The starting design is a 63-residue helical minibinder against a DUF3471 domain-containing protein from Chryseobacterium.

Target: MKNKLKPFTLLFLLASFFNLQSCDQMIDEIHKNKEEQNYVSPYRGKYTGTYTGDSTGELIINVSEKGSIEITRTSLNFSESYYTGFINASLNTTNKAPSGFMLIGNLNSKMGTWEMGSSKGNWTVKKN

Starting design: SDEEMKRLAERLYEIARAAGNPKDEVRLVRAAVLVREGGEENIRRARRILRRLAKKYAEQLSQ

Predicted structure:
Amino acid sequence: MKNKLKPFTLLFLLASFFNLQSCDQMIDEIHKNKEEQNYVSPYRGKYTGTYTGDSTGELIINVSEKGSIEITRTSLNFSESYYTGFINASLNTTNKAPSGFMLIGNLNSKMGTWEMGSSKGNWTVKKN
Amino acid sequence: SDEEMKRLAERLYEIARAAGNPKDEVRLVRAAVLVREGGEENIRRARRILRRLAKKYAEQLSQ
Repeated sequence: MKNKLKPFTLLFLLASFFNLQSCDQMIDEIHKNKEEQNYVSPYRGKYTGTYTGDSTGELIINVSEKGSIEITRTSLNFSESYYTGFINASLNTTNKAPSGFMLIGNLNSKMGTWEMGSSKGNWTVKKN
Repeated sequence: SDEEMKRLAERLYEIARAAGNPKDEVRLVRAAVLVREGGEENIRRARRILRRLAKKYAEQLSQ
């Protein structure tokens, strides 16, 4: 694609001034795709711990090589899982378990809060 | 029996919650999981947990 910098509103996107150009963009996209194919999440692995507060149970967090996160909680009589991902280093809060259970926090500190409807509490894990 | 262990774990869990002792709640969740997984070693571990907590909360269990 011709790397034409318009003298108008696109300047702020182009202000980093990639010049040049469509070949450079294609090369960058090839490198980006190769890097994405080789990506391994630094958080990959299995984490185990507990949650406490308005309810108490065990946690298992499995992080895939690509950074997909499976969260499993087990209470006295009940177990459920849900999937989420990362926003930067933090757990994405878009998804929750069927019960409404959701972890809030990050896997650097390996702790945070949880919510389930009006119930709430804290959680901690260790990487195995 | 496994059912007796499950019922004891449930009752001790309620007692531990009323006492505000989350570490004991976690131990009781662990015991319940061990009973569900089954096997001689797991049942022995679960029984040990339940015995310790039944002793700790003996007064509440007798009510």

The binder lays its first two helices across a patch of target strands and loops. On helix 1, E10 rests against target L76, Y13 touches T56 and L76, and R17 hydrogen-bonds to the backbone of D54. On helix 2, E25 hydrogen-bonds to target T56, V26 lies against T50 and T56, V29 covers G57, E58 and S75, and R30 forms a salt bridge with E58. Binder A32 also meets target L76, whose backbone takes a hydrogen bond from R36.

However plausible they look, all structures and binding effects here are computed, not measured. Each design adds swaps to the reference, the best design so far. Swaps always name binder residues.

## Design 1

Q: What do P22A and E25D together do to predicted affinity?

A: They reduce it sharply, and the model finds no reliable pose. On helix 2, P22 only grazes target T52 and T56, while E25 hydrogen-bonds to T56. The shorter aspartate may not reach, though this pair cannot separate the two effects.

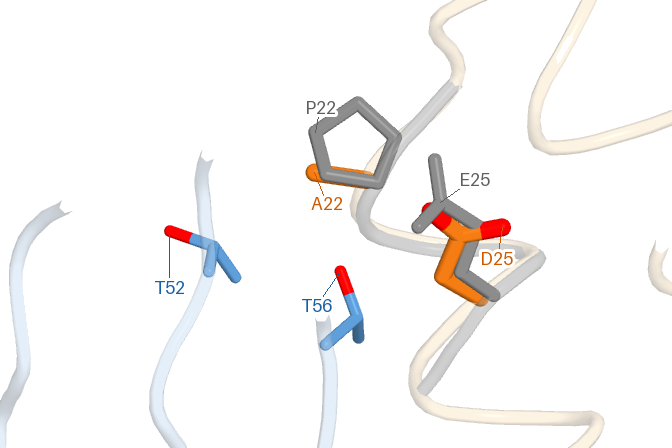
P22A and E25D overlaid on the reference pose near target T52 and T56, with old side chains gray, new ones orange and target residues blue. Each close-up shows one of several predicted models, with close polar atoms joined by dashes; the description keeps to bonds found in a majority of the models.

## Design 2

Q: Do E14R and R45E compromise predicted binding relative to the reference?

A: No, they improve it, and this becomes the reference. Neither position, on helices 1 and 3 respectively, touches the target steadily before or after. Contacts do not explain the gain, and neither swap can be credited alone.

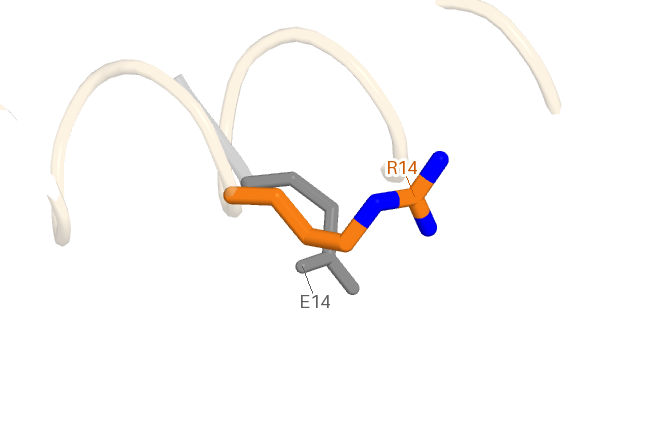
E14R, with no target residue near enough to draw.

## Design 3

Q: How does E25R change modelled binding?

A: It erodes it severely, leaving no dependable pose. Glutamate can accept a hydrogen bond from target T56, whereas arginine is a longer, positively charged donor and probably cannot take over that role.

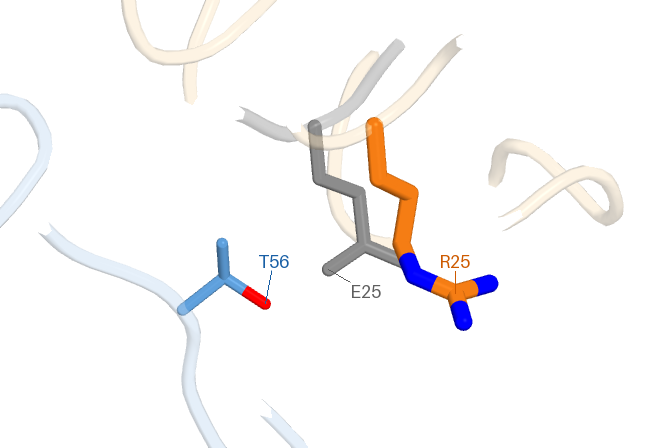
E25R overlaid on the reference pose beside target T56.

## Design 4

Q: Would E25D alone give a better predicted binder?

A: No, a far worse one, with no convincing pose. Aspartate keeps the charge but is one carbon shorter, suggesting that reach to target T56 matters. This swap suffices for a loss like that of design 1, leaving the effect of P22A unknown.

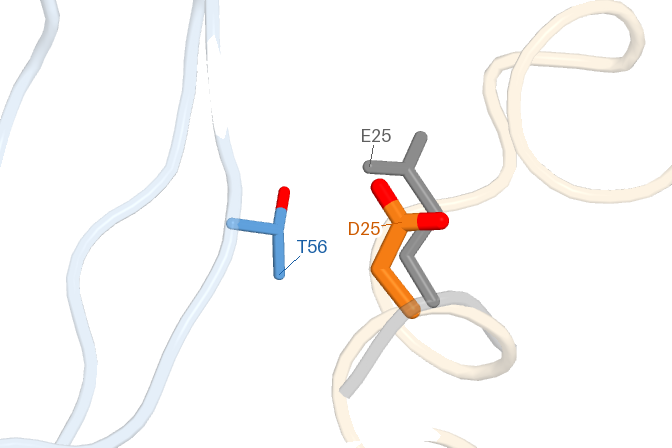
E25D overlaid on the reference pose next to target T56.

## Design 5

Q: Is the R36K variant predicted to be at least as good as the reference?

A: No, it falls short. From helix 2, R36 hydrogen-bonds to the backbone of target S75 and L76, while lysine makes no lasting contact. Arginine's broad tip, with several donors, seems to suit this backbone better than a single amine.

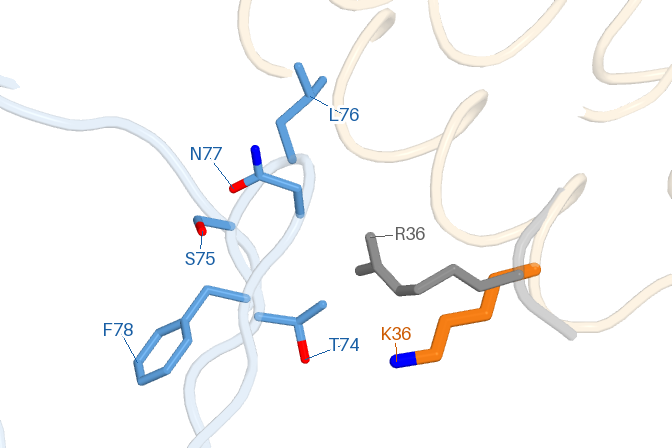
R36K near target T74, S75, L76, N77 and F78.

## Design 6

Q: After Y13H and L28Y, does predicted binding go down?

A: Yes, steeply, and the pose becomes uncertain. In the reference, Y13 hydrogen-bonds to the backbone of target T56 and presses against T56 and L76, while L28 on helix 2 only brushes L76. Histidine may be too short, the new tyrosine too bulky, or both.

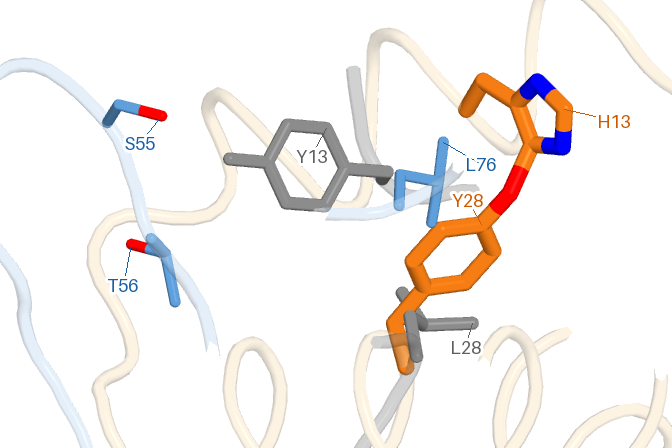
Y13H and L28Y overlaid on the reference pose by target S55, T56 and L76.

## Design 7

Q: What does K6L do to predicted affinity?

A: It raises it, and K6L joins E14R and R45E in the reference. Neither residue at this helix 1 position contacts the target steadily. Leucine might stabilize the binder's own fold, but the interface offers no explanation.

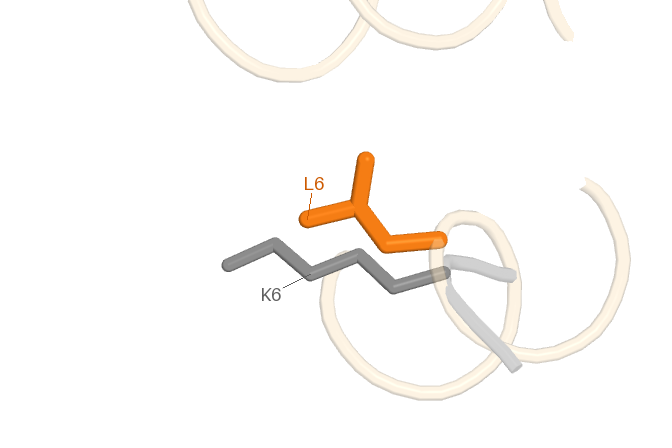
K6L, with no target residue within drawing range.

## Design 8

Q: Does D2N compromise modelled binding?

A: No, it roughly matches the reference, which stays unchanged. The swap removes a negative charge at the start of helix 1, where neither side chain engages the target.

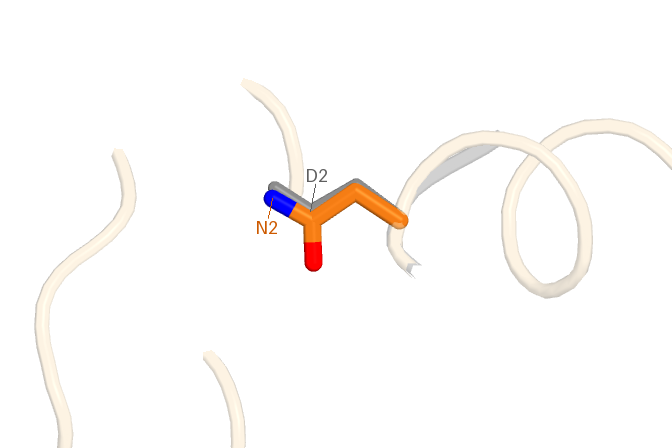
D2N, with no target residue close enough to show.

## Design 9

Q: How do A32E and R36M change predicted binding?

A: They erode it badly, and no trustworthy pose remains. Both helix 2 positions face target L76. Glutamate puts a charge where alanine meets that hydrophobic side chain, and methionine cannot donate arginine's hydrogen bond to the backbone. Either could be responsible.

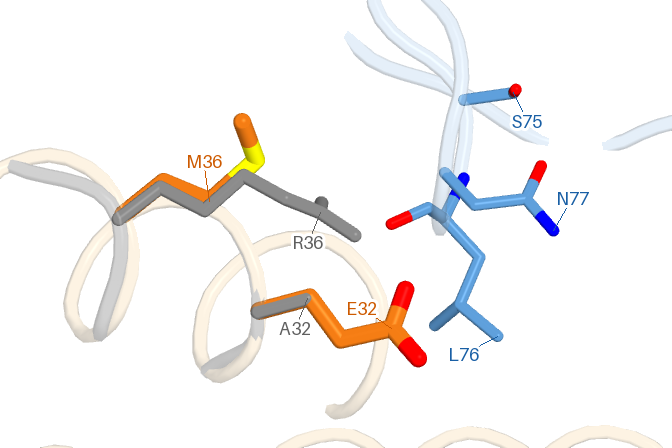
A32E and R36M overlaid on the reference pose near target S75, L76 and N77.

## Design 10

Q: Would R17K with V33I give a better predicted binder?

A: No, a roughly equivalent one, so neither swap is kept. Lysine preserves arginine's hydrogen bonds to the backbone of target G53 and D54. On helix 2, I33 retains valine's contact with target T74 and adds E58, which binder V29 no longer touches, so that contact essentially changes hands.

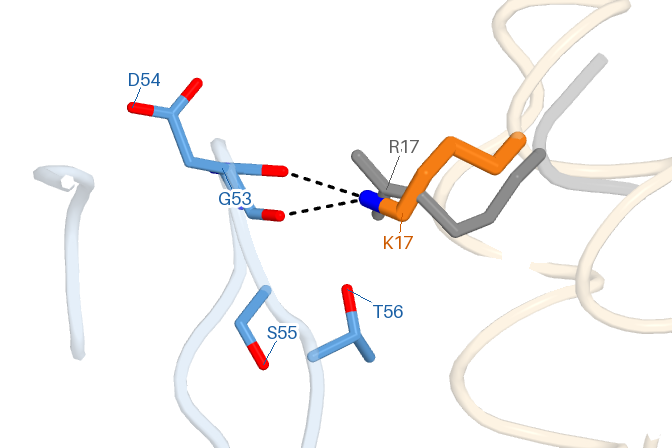
R17K beside target G53, D54, S55 and T56.

## Design 11

Q: Does R30F at least match the reference in predicted binding?

A: No, it falls far short. Phenylalanine rests against target E58 but cannot form arginine's salt bridge, and binder A32 loses touch with target L76. Covering the carboxylate appears a poor substitute for pairing with its charge.

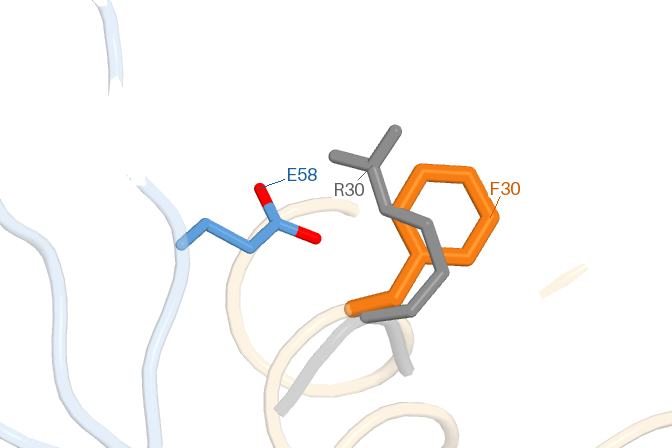
R30F next to target E58.

## Design 12

Q: Does modelled binding drop after Y13E?

A: Yes, by a wide margin. Glutamate still touches target L76 but loses tyrosine's hydrogen bond and packing at T56. The pose shifts, parting binder V29 from target T56 and binder A32 from target L76. The ring spanning those two target residues probably helps seat helix 2 as well.

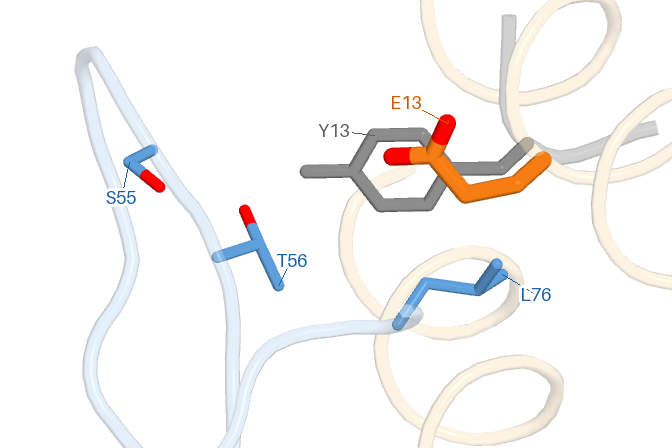
Y13E near target S55, T56 and L76.

## Design 13

Q: What effect does A9R have on predicted affinity?

A: It reduces it greatly, with no well-defined pose. On helix 1, A9 makes only glancing contact with target L76. There may be little room for a long, charged side chain beside that leucine.

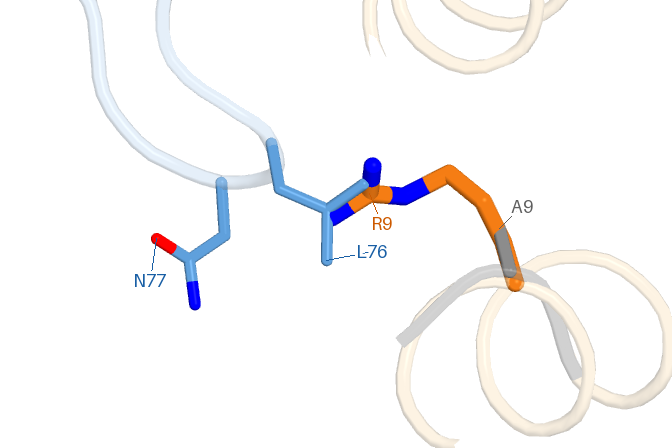
A9R overlaid on the reference pose by target L76 and N77.

## Design 14

Q: Does A32L compromise predicted binding?

A: Yes, severely, and the binder cannot be placed reliably. Alanine's methyl already meets target L76. Since hydrophobic leucine fares badly here, as does the pair containing A32E, size is the likely limit.

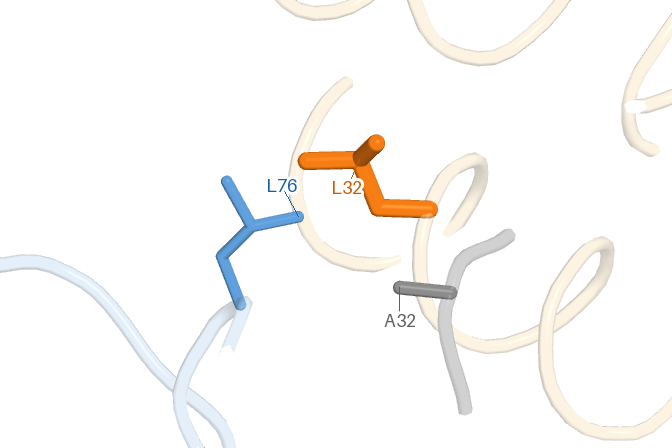
A32L beside target L76.

## Design 15

Q: How does R17F alter modelled binding?

A: It weakens it greatly. Arginine's hydrogen bonds to the backbone of target G53 and D54 give way to a faint touch from the ring. Lysine keeps those bonds in design 10, so this loop seems to want a long, positively charged donor.

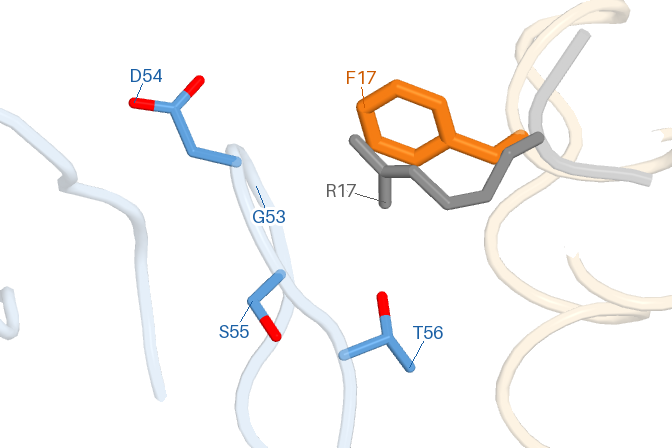
R17F near target G53, D54, S55 and T56.

## Design 16

Q: Would R30Y make a better predicted binder?

A: No, a much worse one. Tyrosine hardly reaches target E58, and a new contact between binder V26 and target T56 does not compensate. Both aromatics tried here give up the salt bridge, which points to the positive charge as important.

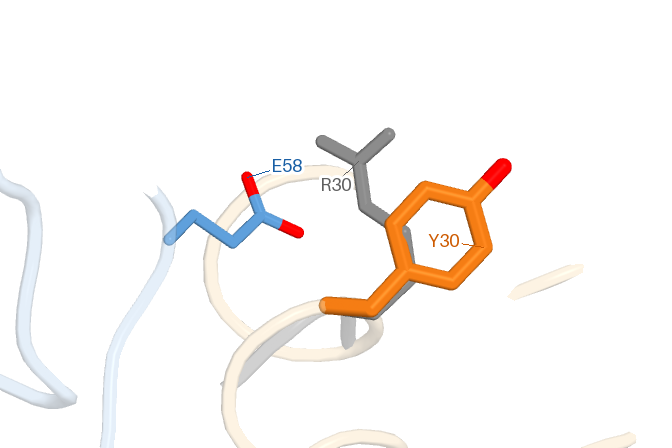
R30Y alongside target E58.

## Design 17

Q: Is E25W expected to bind at least as well as the reference?

A: No, it falls far below, without a credible pose. Tryptophan replaces the carboxylate bonded to target T56 with a bulky ring system. Together with aspartate and arginine, it suggests that this spot needs both glutamate's length and its ability to accept a hydrogen bond.

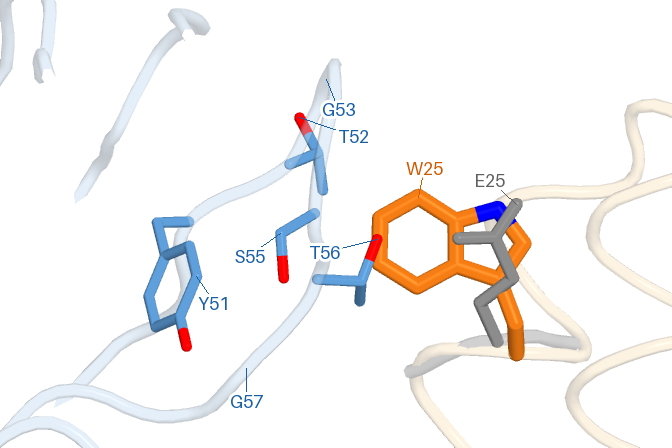
E25W overlaid on the reference pose near target Y51, T52, G53, S55, T56 and G57.

## Design 18

Q: After K23E, does predicted binding go down?

A: No, it stays about level, and the swap is not carried forward. Neither side chain at this helix 2 position holds a target contact, which may be why reversing the charge matters little.

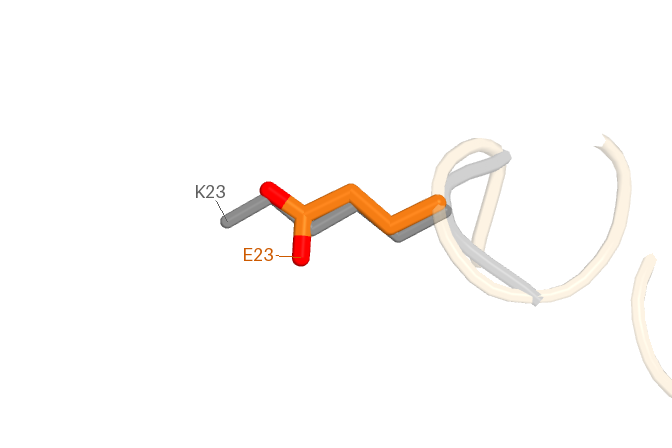
K23E, with no target residue near enough to appear.

## Design 19

Q: What do Y13L and R36Q do to predicted affinity?

A: They reduce it drastically, leaving the pose unresolved. Leucine lacks tyrosine's hydroxyl for bonding to the backbone of target T56, and the shorter, neutral glutamine may miss the L76 backbone that arginine reaches. Other swaps hurt at each position alone, so both may contribute.

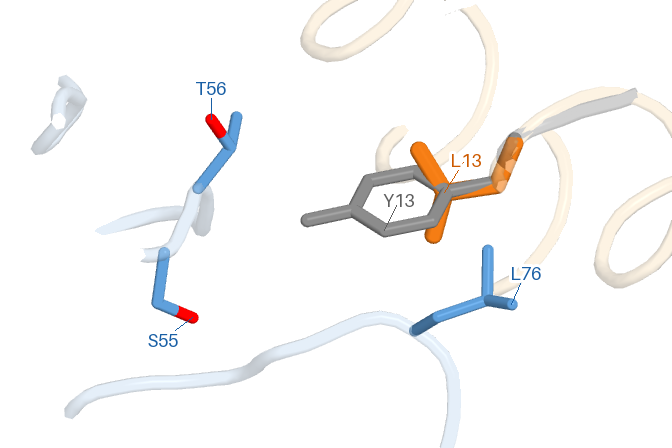
Y13L overlaid on the reference pose near target S55, T56 and L76.

## The final design

Design 7, carrying K6L, E14R and R45E, is the best overall. It has a confidently modelled interface and is predicted to bind far better than the start, although none of its swaps contacts the target steadily.

Final design: SDEEMLRLAERLYRIARAAGNPKDEVRLVRAAVLVREGGEENIREARRILRRLAKKYAEQLSQ

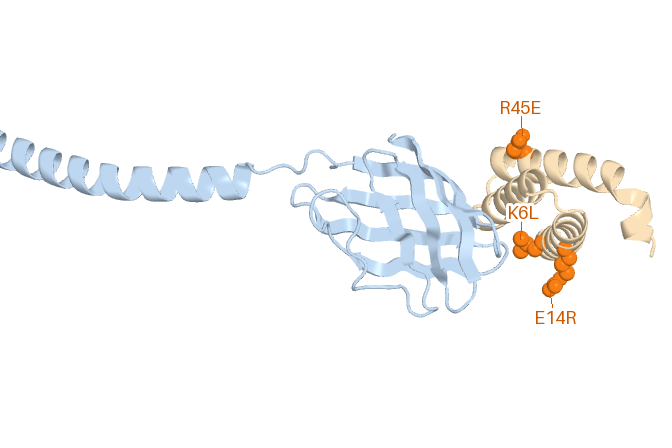
The whole final complex, with the target pale blue, the binder pale orange and side chains that differ from the start as orange spheres.

## What this target wants

The predictions favor a binder that fits closely around target T56 and L76, with polar anchors nearby. Binder Y13 spans those two residues and bonds to the T56 backbone, while E25 supplies an acceptor of the right length for T56. Position 17 suits a long, positive donor for the G53 and D54 backbone, with lysine apparently serving as well as arginine. Position 36 prefers arginine for the L76 backbone, and R30 provides the charge partner for target E58.

Between these anchors, the models favor keeping binder A9 and A32 small beside target L76. Binder E10, V26, V29 and V33 complete the packing, though only V33 is varied, with isoleucine tolerated alongside R17K.

The predictions argue against bulk near target L76, aromatics at binder positions 17 and 30, and replacing Y13, E25 or R36, even with similar residues. They favor preserving this contact face and exploring outside it, where all the computed gains arise.